# Side-chain swaps in a minibinder against a Pacific oyster START domain-containing protein

An exposed strand edge needs hydrogen-bond partners, while the nonpolar side chains around it need cover from water and the charges at their rim need compatible neighbours. This site on a START domain-containing protein from Crassostrea gigas posed all three problems for an 89-residue minibinder. All structures and binding effects described here were computed, not measured.

Target sequence: MICFFFWFQPDLRINRACTASAMLGLISPRDFVDLILVRETDECFSTNAISIEYPECPEVKDHVRGWNWSCGMICVKYPDDPNKCKLVSLIQPDIKGMLPKNVVESAIPGSMVEFFTKLEEALKKDGKISS

Starting binder sequence: MGKIAQLPLEDFQELRRAARELGLPPPDNPEDDEDLAALVALQVADILGVSDEEVEAARRRAERAGYVTVPEMIIDPDGVSIVVVYRRR

Computed backbone of the complex, before any changes:
């Protein structure tokens, strides 16, 4: 969950995002401090980002500071239908910690499916999408 | 690559430049940006109208880089689908 962010320019932002514990507490909560570029063109809307070491947002005791390599979301518009888009989510997280990378990485696809499934349910409940 | 495939390269180049202007350590390897651009081109090839040769080049690059895709989720058949791309680091 996003905890806070700083505004530097209309299209350039710094965000601290937090995650909950996972795998029955085996993965402690993480936070990520990212520099985000918000861009909109006629063809797409994107929020691409990289992690940074930002001194004004130091590590906190209750979270493990993770690292996102180049990542983001790109909503690509269909030129023939202004009501259609494809959302491409690019993720390259290093959640850090003591667990073997293969164990952590095996959990990521399922976590992403769960995230977007919950997003779909919320959008249907709000009447933003029909199916 | 089309215009949309170049946006990840431009965005990540701009983000790296902005980090340097803020006095922050340089971020990761720029070669990752080209891999990401190829992945975007592959995921939206039907929208971009790219040639079969461009699709195949993007596919080969993505396979070499070891990216994993989550199956496409059709959120709204009339309006929205989602593709998640993961790369281990």
């Amino acid at each position: 969950m996003i905890c806070f962010f700083f505004w530097f320019q209309p299209d350039l932002r710094i965000n601290r995002a937090c995650t909950a514990s996972a795998m029955l507490g085996l993965i402690s909560p993480r936070d990520f401090v990212d520099l985000i570029l918000v861009r909109e063109t006629d063809e797409c809307f994107s929020t691409n980002a990289i992690s940074i070491e930002y001194p004004e947002c130091p590590e906190v005791k209750d979270h493990v500071r993770g690292w996102n390599w180049s990542c983001g979301m790109i909503c690509v518009k269909y030129p023939d239908d202004p009501n259609k888009c494809k959302l491409v989510s690019l993720i390259q997280p290093d959640i850090k910690g003591m667990l073997p990378k293969n164990v952590v990485e095996s959990a990521i696809p399922g976590s992403m499916v769960e995230f977007f499934t919950k997003l779909e349910e919320a959008l249907k409940k709000d009447g933003k999408i029909s199916s | 690559m089309g215009k949309i495939a170049q946006l990840p390269l431009e965005d990540f180049q701009e983000l790296r430049r902005a980090a340097r202007e803020l006095g922050l350590p340089p971020p990761d390897n720029p070669e990752d940006d080209e891999d990401l651009a190829a992945l975007v081109a592959l995921q939206v090839a039907d929208i971009l109208g790219v040639s079969d040769e461009e699709v195949e080049a993007a596919r080969r690059r993505a396979e070499r880089a070891g990216y994993v895709t989550v199956p496409e989720m059709i959120i709204d058949p009339d309006g929205v689908s989602i593709v998640v791309v993961y790369r281990r680091r």

In the starting binder, the first working design, strand 2 paired with the target strand running from Cys85 to Ile91, and helices 1 and 2 lay across the target's sheet.

## 1. Leu22Ile, Asp46Gln and Arg89Tyr

When these swaps entered the working design, predicted binding was probably weakened. In binder helix 2, Gln46 lost the aspartate's salt bridge to target Lys86. Terminal residue 89 left target Trp69 for Lys101, Val104 and Glu105, while Ile22 in helix 1 reached target Phe8. The new packing apparently brought no net benefit, though no single swap could be blamed.

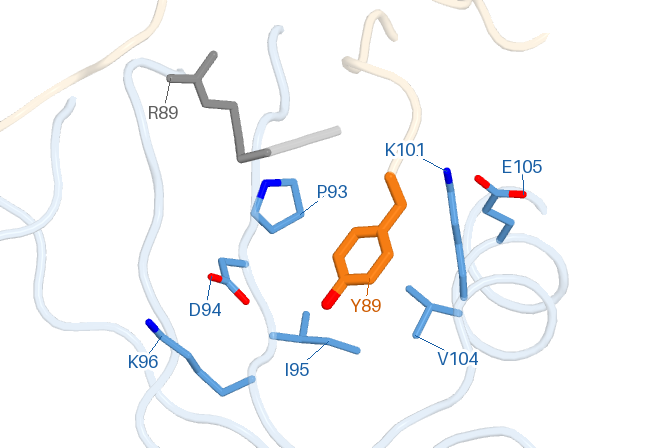
Arg89Tyr, with the old binder overlaid on the new pose, the old side chain gray, the new one orange and target residues including Lys101, Val104 and Glu105 blue. Each close-up shows one of several predicted models, with close polar atoms joined by dashes; the text follows the consensus of the predictions, so the two can differ.

## 2. Phe12Val, Ala18Lys and Ile82Leu

These swaps were predicted to impair binding. In binder helix 1, Phe12 had covered target Asn48, Ser70 and Cys71, whereas valine reached only Ser70. Binder Lys18 added a hydrogen bond to target Gln9, and binder Leu82 kept the isoleucine's partners. Losing the broad aromatic surface was the likeliest cost.

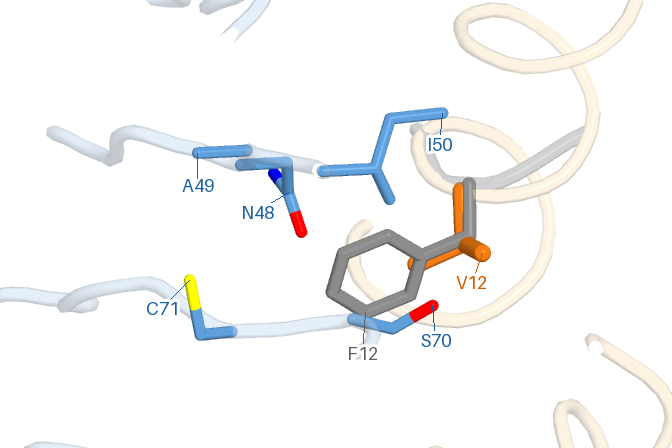
Phe12Val beside target Asn48, Ser70 and Cys71.

## 3. Ile75Arg and Tyr86Trp

In predicted binding, this pair was neither a gain nor a loss. Binder loop residue 75 went from resting against target Glu120 to forming a salt bridge with it. On strand 2, Trp86 retained target Ile91, Glu105 and Ile108 and traded Pro93 for Pro109, suggesting that either aromatic ring suited this patch.

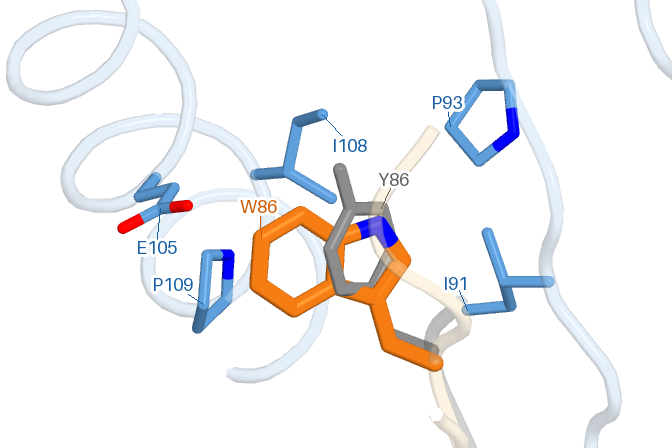
Tyr86Trp among target Ile91, Pro93, Glu105, Ile108 and Pro109.

## 4. Ile4Asn, Leu15Trp and Val83Asn

The binder bearing these swaps was predicted to engage far less tightly than the working design, and could not be placed reliably. Its Leu15 had nestled against target residues 35–37 and 48–50, its Ile4 against target Glu43 and Val76, and its Val83 within the paired strand. Tryptophan may have been too bulky, while the asparagines put polar groups where hydrocarbon had packed.

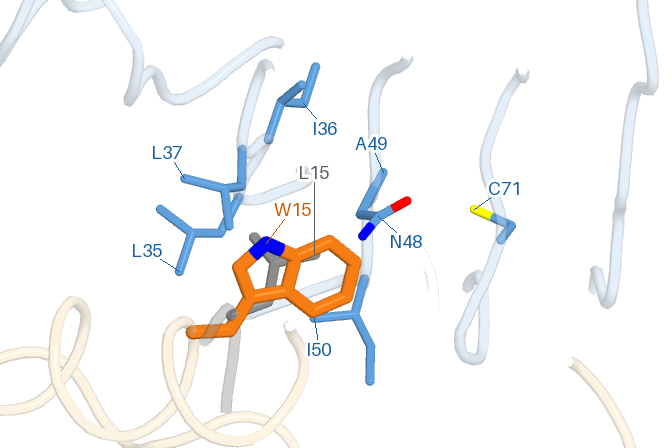
Leu15Trp among target Leu35, Leu37, Asn48 and Ile50.

## 5. Glu14Arg and Arg87Glu

With these charge reversals, modelled binding was essentially unchanged. Arg14 in helix 1 still lay against target Leu37, and added a hydrogen bond to target Gln9 and a salt bridge to target Asp11. Binder residue 87 stayed against target Gln92 but lost its backbone pairing with Ile91. Gain and loss may have cancelled.

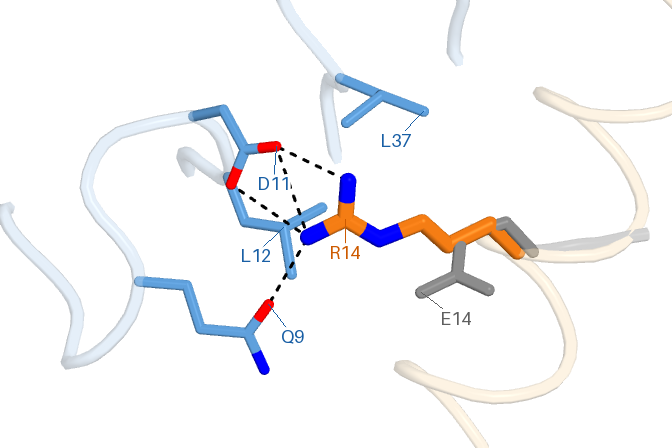
Glu14Arg near target Gln9, Asp11, Leu12 and Leu37.

## 6. Glu14Phe and Leu36Lys

This pair impaired computed binding. Binder Phe14 touched target Leu12 as well as Leu37, but in helix 2, Lys36 lost the leucine's contact with target Ser70, and Val40 came away from target Ile74 and Leu90. A charge in place of leucine may have unsettled that helix.

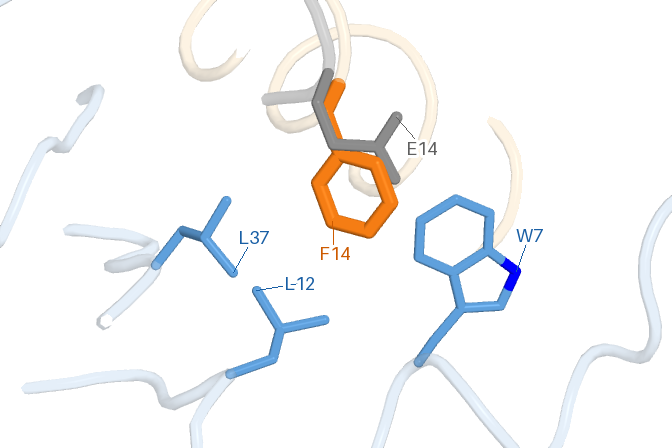
Glu14Phe near target Trp7, Leu12 and Leu37.

## 7. Leu15Phe, Gln43Tyr and Val85Tyr

For predicted binding, these swaps were a large step backward, leaving no trustworthy model of the complex. Each enlarged a binder side chain already in contact: Leu15 against target Leu37 and Ile50, Gln43 against target Val88, and Val85 against target Leu90. Crowding was plausible at any of them.

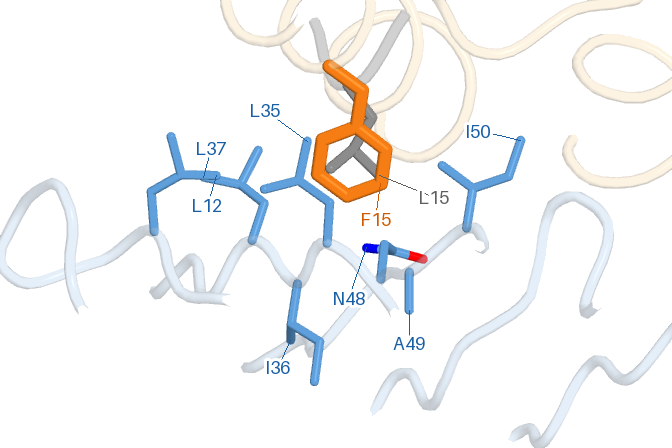
Leu15Phe among target Leu35, Leu37, Asn48 and Ile50.

## 8. Glu10Asp and Val44Leu

The binder carrying this pair was expected to hold about as tightly as the working design. In helix 2, Leu44 extended beyond target Val76 to Lys86 and Val88, while the shortened binder residue 10 lost a glancing contact with target Arg39. There seemed to be room for leucine, but no evident reward.

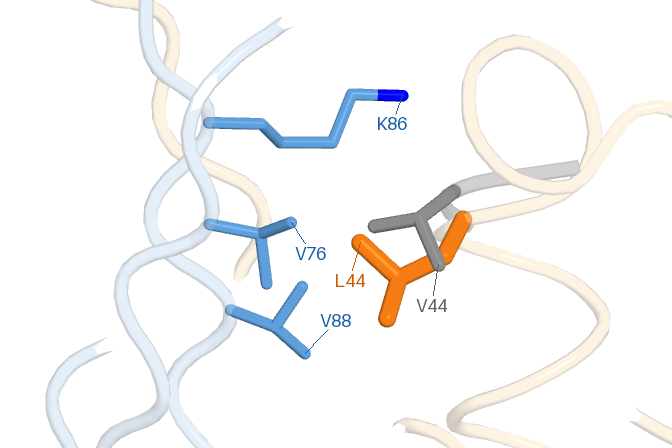
Val44Leu beside target Val76, Lys86 and Val88.

## 9. Ile4Leu, Ile75Val and Arg87Glu

When these swaps were introduced, predicted binding weakened sharply. Binder Leu4 kept target Glu43 but lost Val76, binder residue 75 moved from target Glu120 to Ile129, and binder Glu87 only grazed target Ile91, formerly its backbone partner. Arg87Glu had been tolerated in design 5, so several small losses may have compounded, although the contacts did not explain so large a drop.

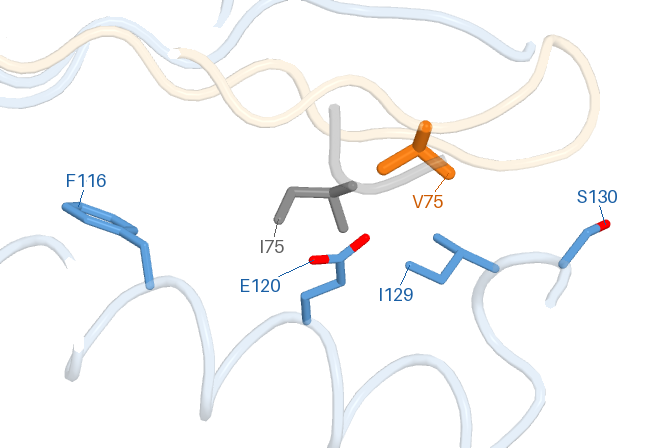
Ile75Val near target Phe116, Glu120 and Ile129.

## 10. Asp46Gln and Tyr67Gln

These swaps were predicted to weaken binding. Binder Gln46 replaced the salt bridge to target Lys86 with a hydrogen bond, and Gln67 in strand 1 lost the tyrosine's light touch on target Gln92. The binder shifted, giving up contacts along the target helix at Pro109, Phe116 and Glu120. Tyrosine may have helped seat it, but neither swap was tested alone.

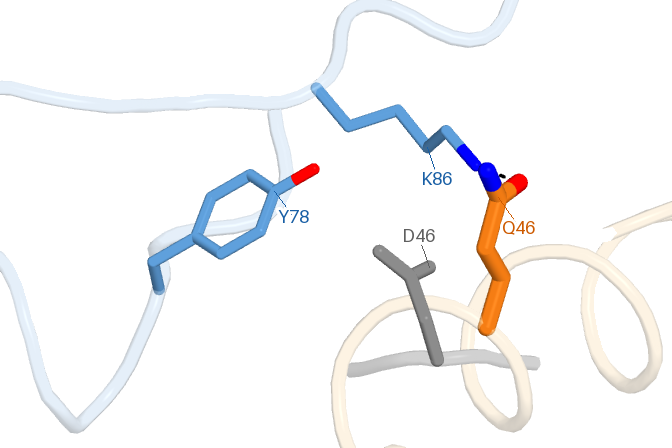
Asp46Gln beside target Tyr78 and Lys86.

## 11. Leu15Phe and Val80Pro

In modelled binding, this pair was a major setback, and no dependable arrangement emerged. Binder Val80 had rested on target Cys85 at the start of strand 2, where proline's constrained backbone could have distorted the pairing. An aromatic residue at binder position 15 again accompanied a large loss, consistent with limited space there.

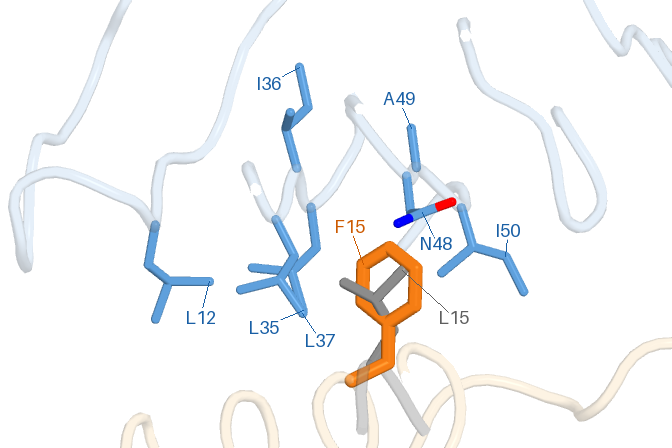
Leu15Phe near target Leu12, Leu35, Leu37 and Ile50.

## 12. Ala19Ser, Pro25Arg and Asp46Pro

With these swaps, the binder was predicted to engage about as tightly as the working design. Its loop residue Arg25 gained a backbone hydrogen bond and a salt bridge with target Glu53, while its Ser19 remained peripheral. Binder Pro46 gave up the salt bridge to target Lys86, which therefore seemed either dispensable or offset by the loop's gains.

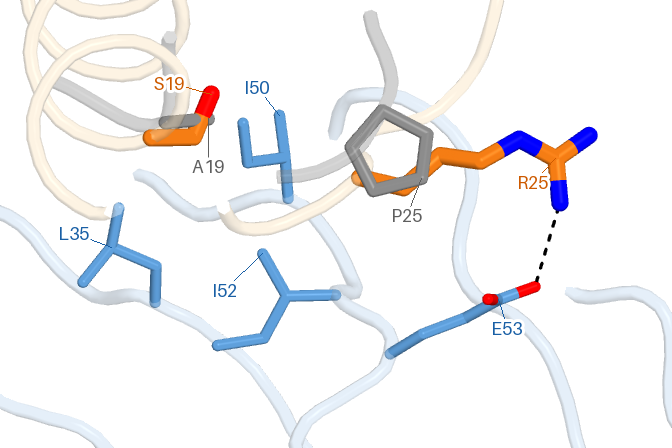
Pro25Arg and Ala19Ser near target Leu35, Ile50, Ile52 and Glu53.

## 13. Asp11Glu, Asp33Asn and Arg88His

Introducing these swaps left computed binding much the same. Binder Glu11 kept the hydrogen bonds to target Ser46 and Asn48, but lay against Arg39 without the former salt bridge. Binder His88 added contact with target Val104, and binder Asn33 had no lasting partner. Helix 1 gained packing as helix 2 lost some, perhaps an even trade.

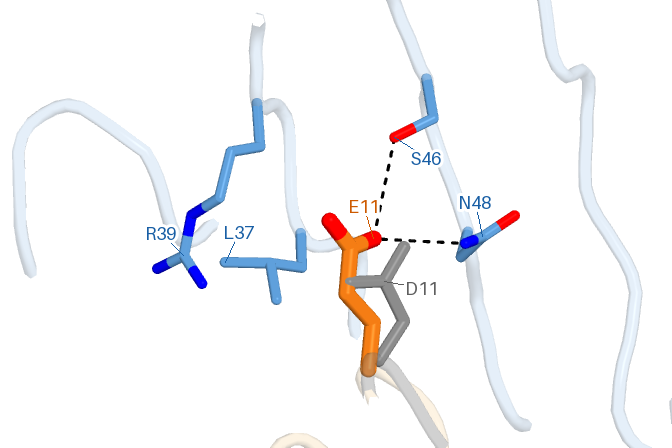
Binder Asp11Glu among target Leu37, Arg39, Ser46 and Asn48.

## 14. Pro27Ser, Pro30Glu and Ile75Arg

These swaps improved predicted binding and were carried forward in a new working design. Binder Pro27 had rested on target Ile50. Serine instead paired its backbone with target Ser51, hydrogen-bonded to the backbone of Asn68, and lay against Trp67 and Trp69. Nearby, binder Pro25 gained a backbone bond to target Glu53.

Serine offers an amide hydrogen and a hydroxyl that proline lacks, which plausibly suited this exposed target backbone. Binder Glu30 made no persistent contact and binder Arg75 only brushed target Glu120, so Pro27Ser was the likeliest contributor, though it was never isolated.

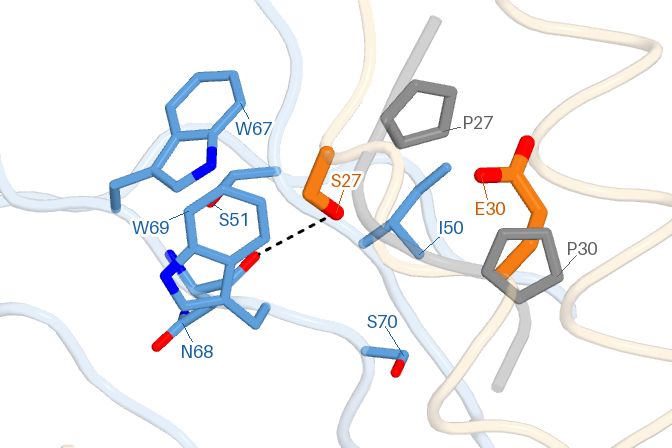
Pro27Ser and Pro30Glu near target Ser51, Trp67, Asn68 and Trp69.

## 15. Val40Asn and Gln43Ser

In predicted binding, this helix 2 pair fell far behind the new working design. Binder Asn40 kept target Leu90 but lost Ile74, and binder Ser43 reached neither target Lys86 nor Val88. Helix 1 contacts also rearranged, with binder Ile4 leaving target Glu43 and Val76. Short polar side chains probably covered this largely nonpolar face poorly.

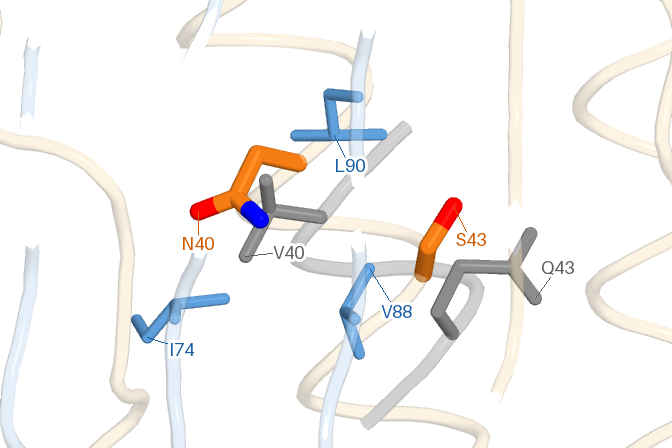
Val40Asn and Gln43Ser beside target Ile74, Val88 and Leu90.

## 16. Glu31Pro and Tyr67Phe

These swaps were predicted to impair binding severely. Lacking a hydroxyl, binder Phe67 lost the hydrogen bond that tyrosine now made to target Gln92. Pro31 in helix 2 gained contact with target Trp69, but the preceding binder loop lost its bonds to target Ser51, Glu53 and Asn68. The rigid proline may have pulled that loop out of position.

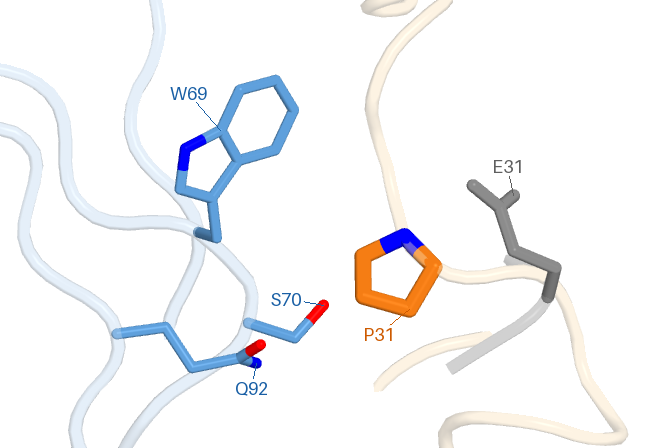
Glu31Pro near target Trp69, Ser70 and Gln92.

## 17. Leu7Ile and Leu48Asp

The binder bearing this pair was predicted to engage more tightly, and became the working design. In helix 1, residue 7 moved from target Arg39 to Cys44, and Lys3 gained a salt bridge with target Glu43. Binder Glu14 escaped the nearby like charge of target Asp11, although it lost a salt bridge to Arg39.

The branched isoleucine may have reseated the helix. Binder residue 48 had no regular target partner before or after, but an indirect contribution from its new charge remained possible.

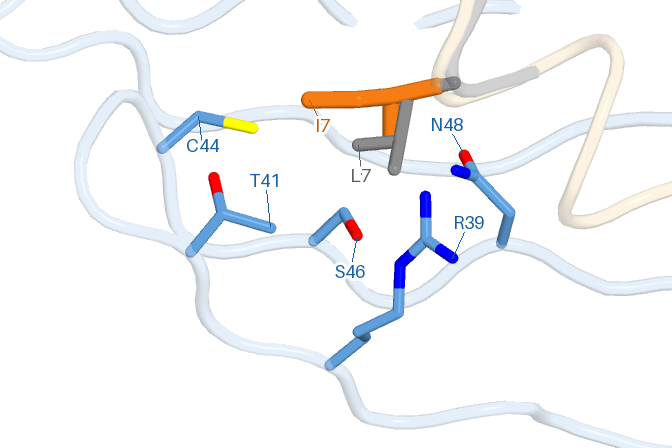
Leu7Ile among target Arg39, Thr41, Cys44 and Ser46.

## 18. Glu31Pro and Ile82Phe

When these swaps were added, modelled binding weakened. On strand 2, Phe82 kept target Leu87 but exchanged nonpolar Phe116 for charged Glu120. Binder Pro31 touched target Trp69 and Gln92, yet the preceding loop again lost hydrogen bonds to target Ser51, Glu53 and Asn68. This echo of design 16 implicated the shared proline.

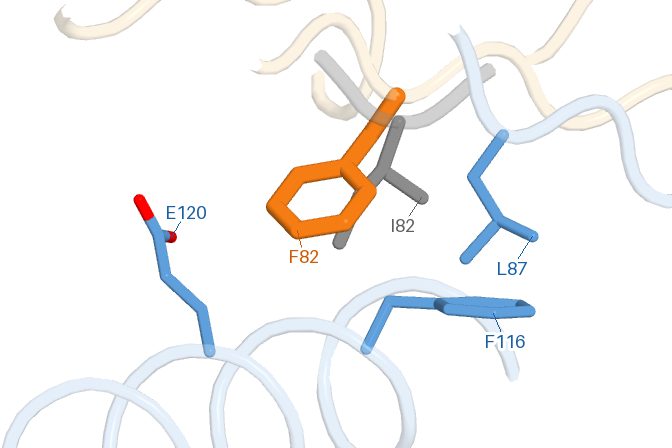
Ile82Phe beside target Leu87, Phe116 and Glu120.

## The final design and what the target favored

Design 17 had the best predicted binding, carrying Leu7Ile, Pro27Ser, Pro30Glu, Leu48Asp and Ile75Arg relative to the start, and its interface was modelled with confidence.

Final binder sequence: MGKIAQIPLEDFQELRRAARELGLPPSDNEEDDEDLAALVALQVADIDGVSDEEVEAARRRAERAGYVTVPEMIRDPDGVSIVVVYRRR

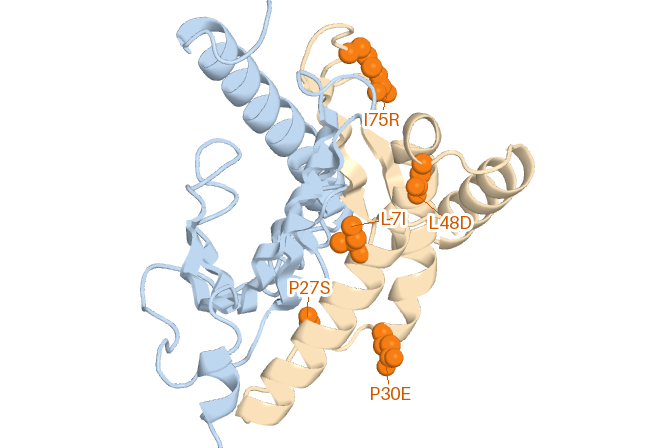
The final complex, with the target pale blue, the binder pale orange and side chains differing from the start as orange spheres.

Because swaps always came in groups, preferences at single positions were inferences. The predictions favored a binder strand, residues 79–87, paired along target Cys85 to Ile91, with aliphatic side chains at binder positions 82 and 84 facing target Phe116 and an aromatic ring at binder position 86. On the binder's helices, they favored isoleucine at 4 and 7, phenylalanine at 12, leucine at 15 and 36, and valine at 40.

The favored polar residues on the binder were an acid at 11 facing target Ser46 and Asn48, serine at 27 bonding to the target backbone, glutamine at 43 beside target Lys86, and tyrosine at 67 reaching target Gln92. The predictions disfavored binders with aromatic bulk at 15, short polar residues at 40 and 43, or proline at 31 or 80. Added peripheral contacts often brought no predicted gain, and did not make up for disturbed sheet packing or lost loop hydrogen bonds.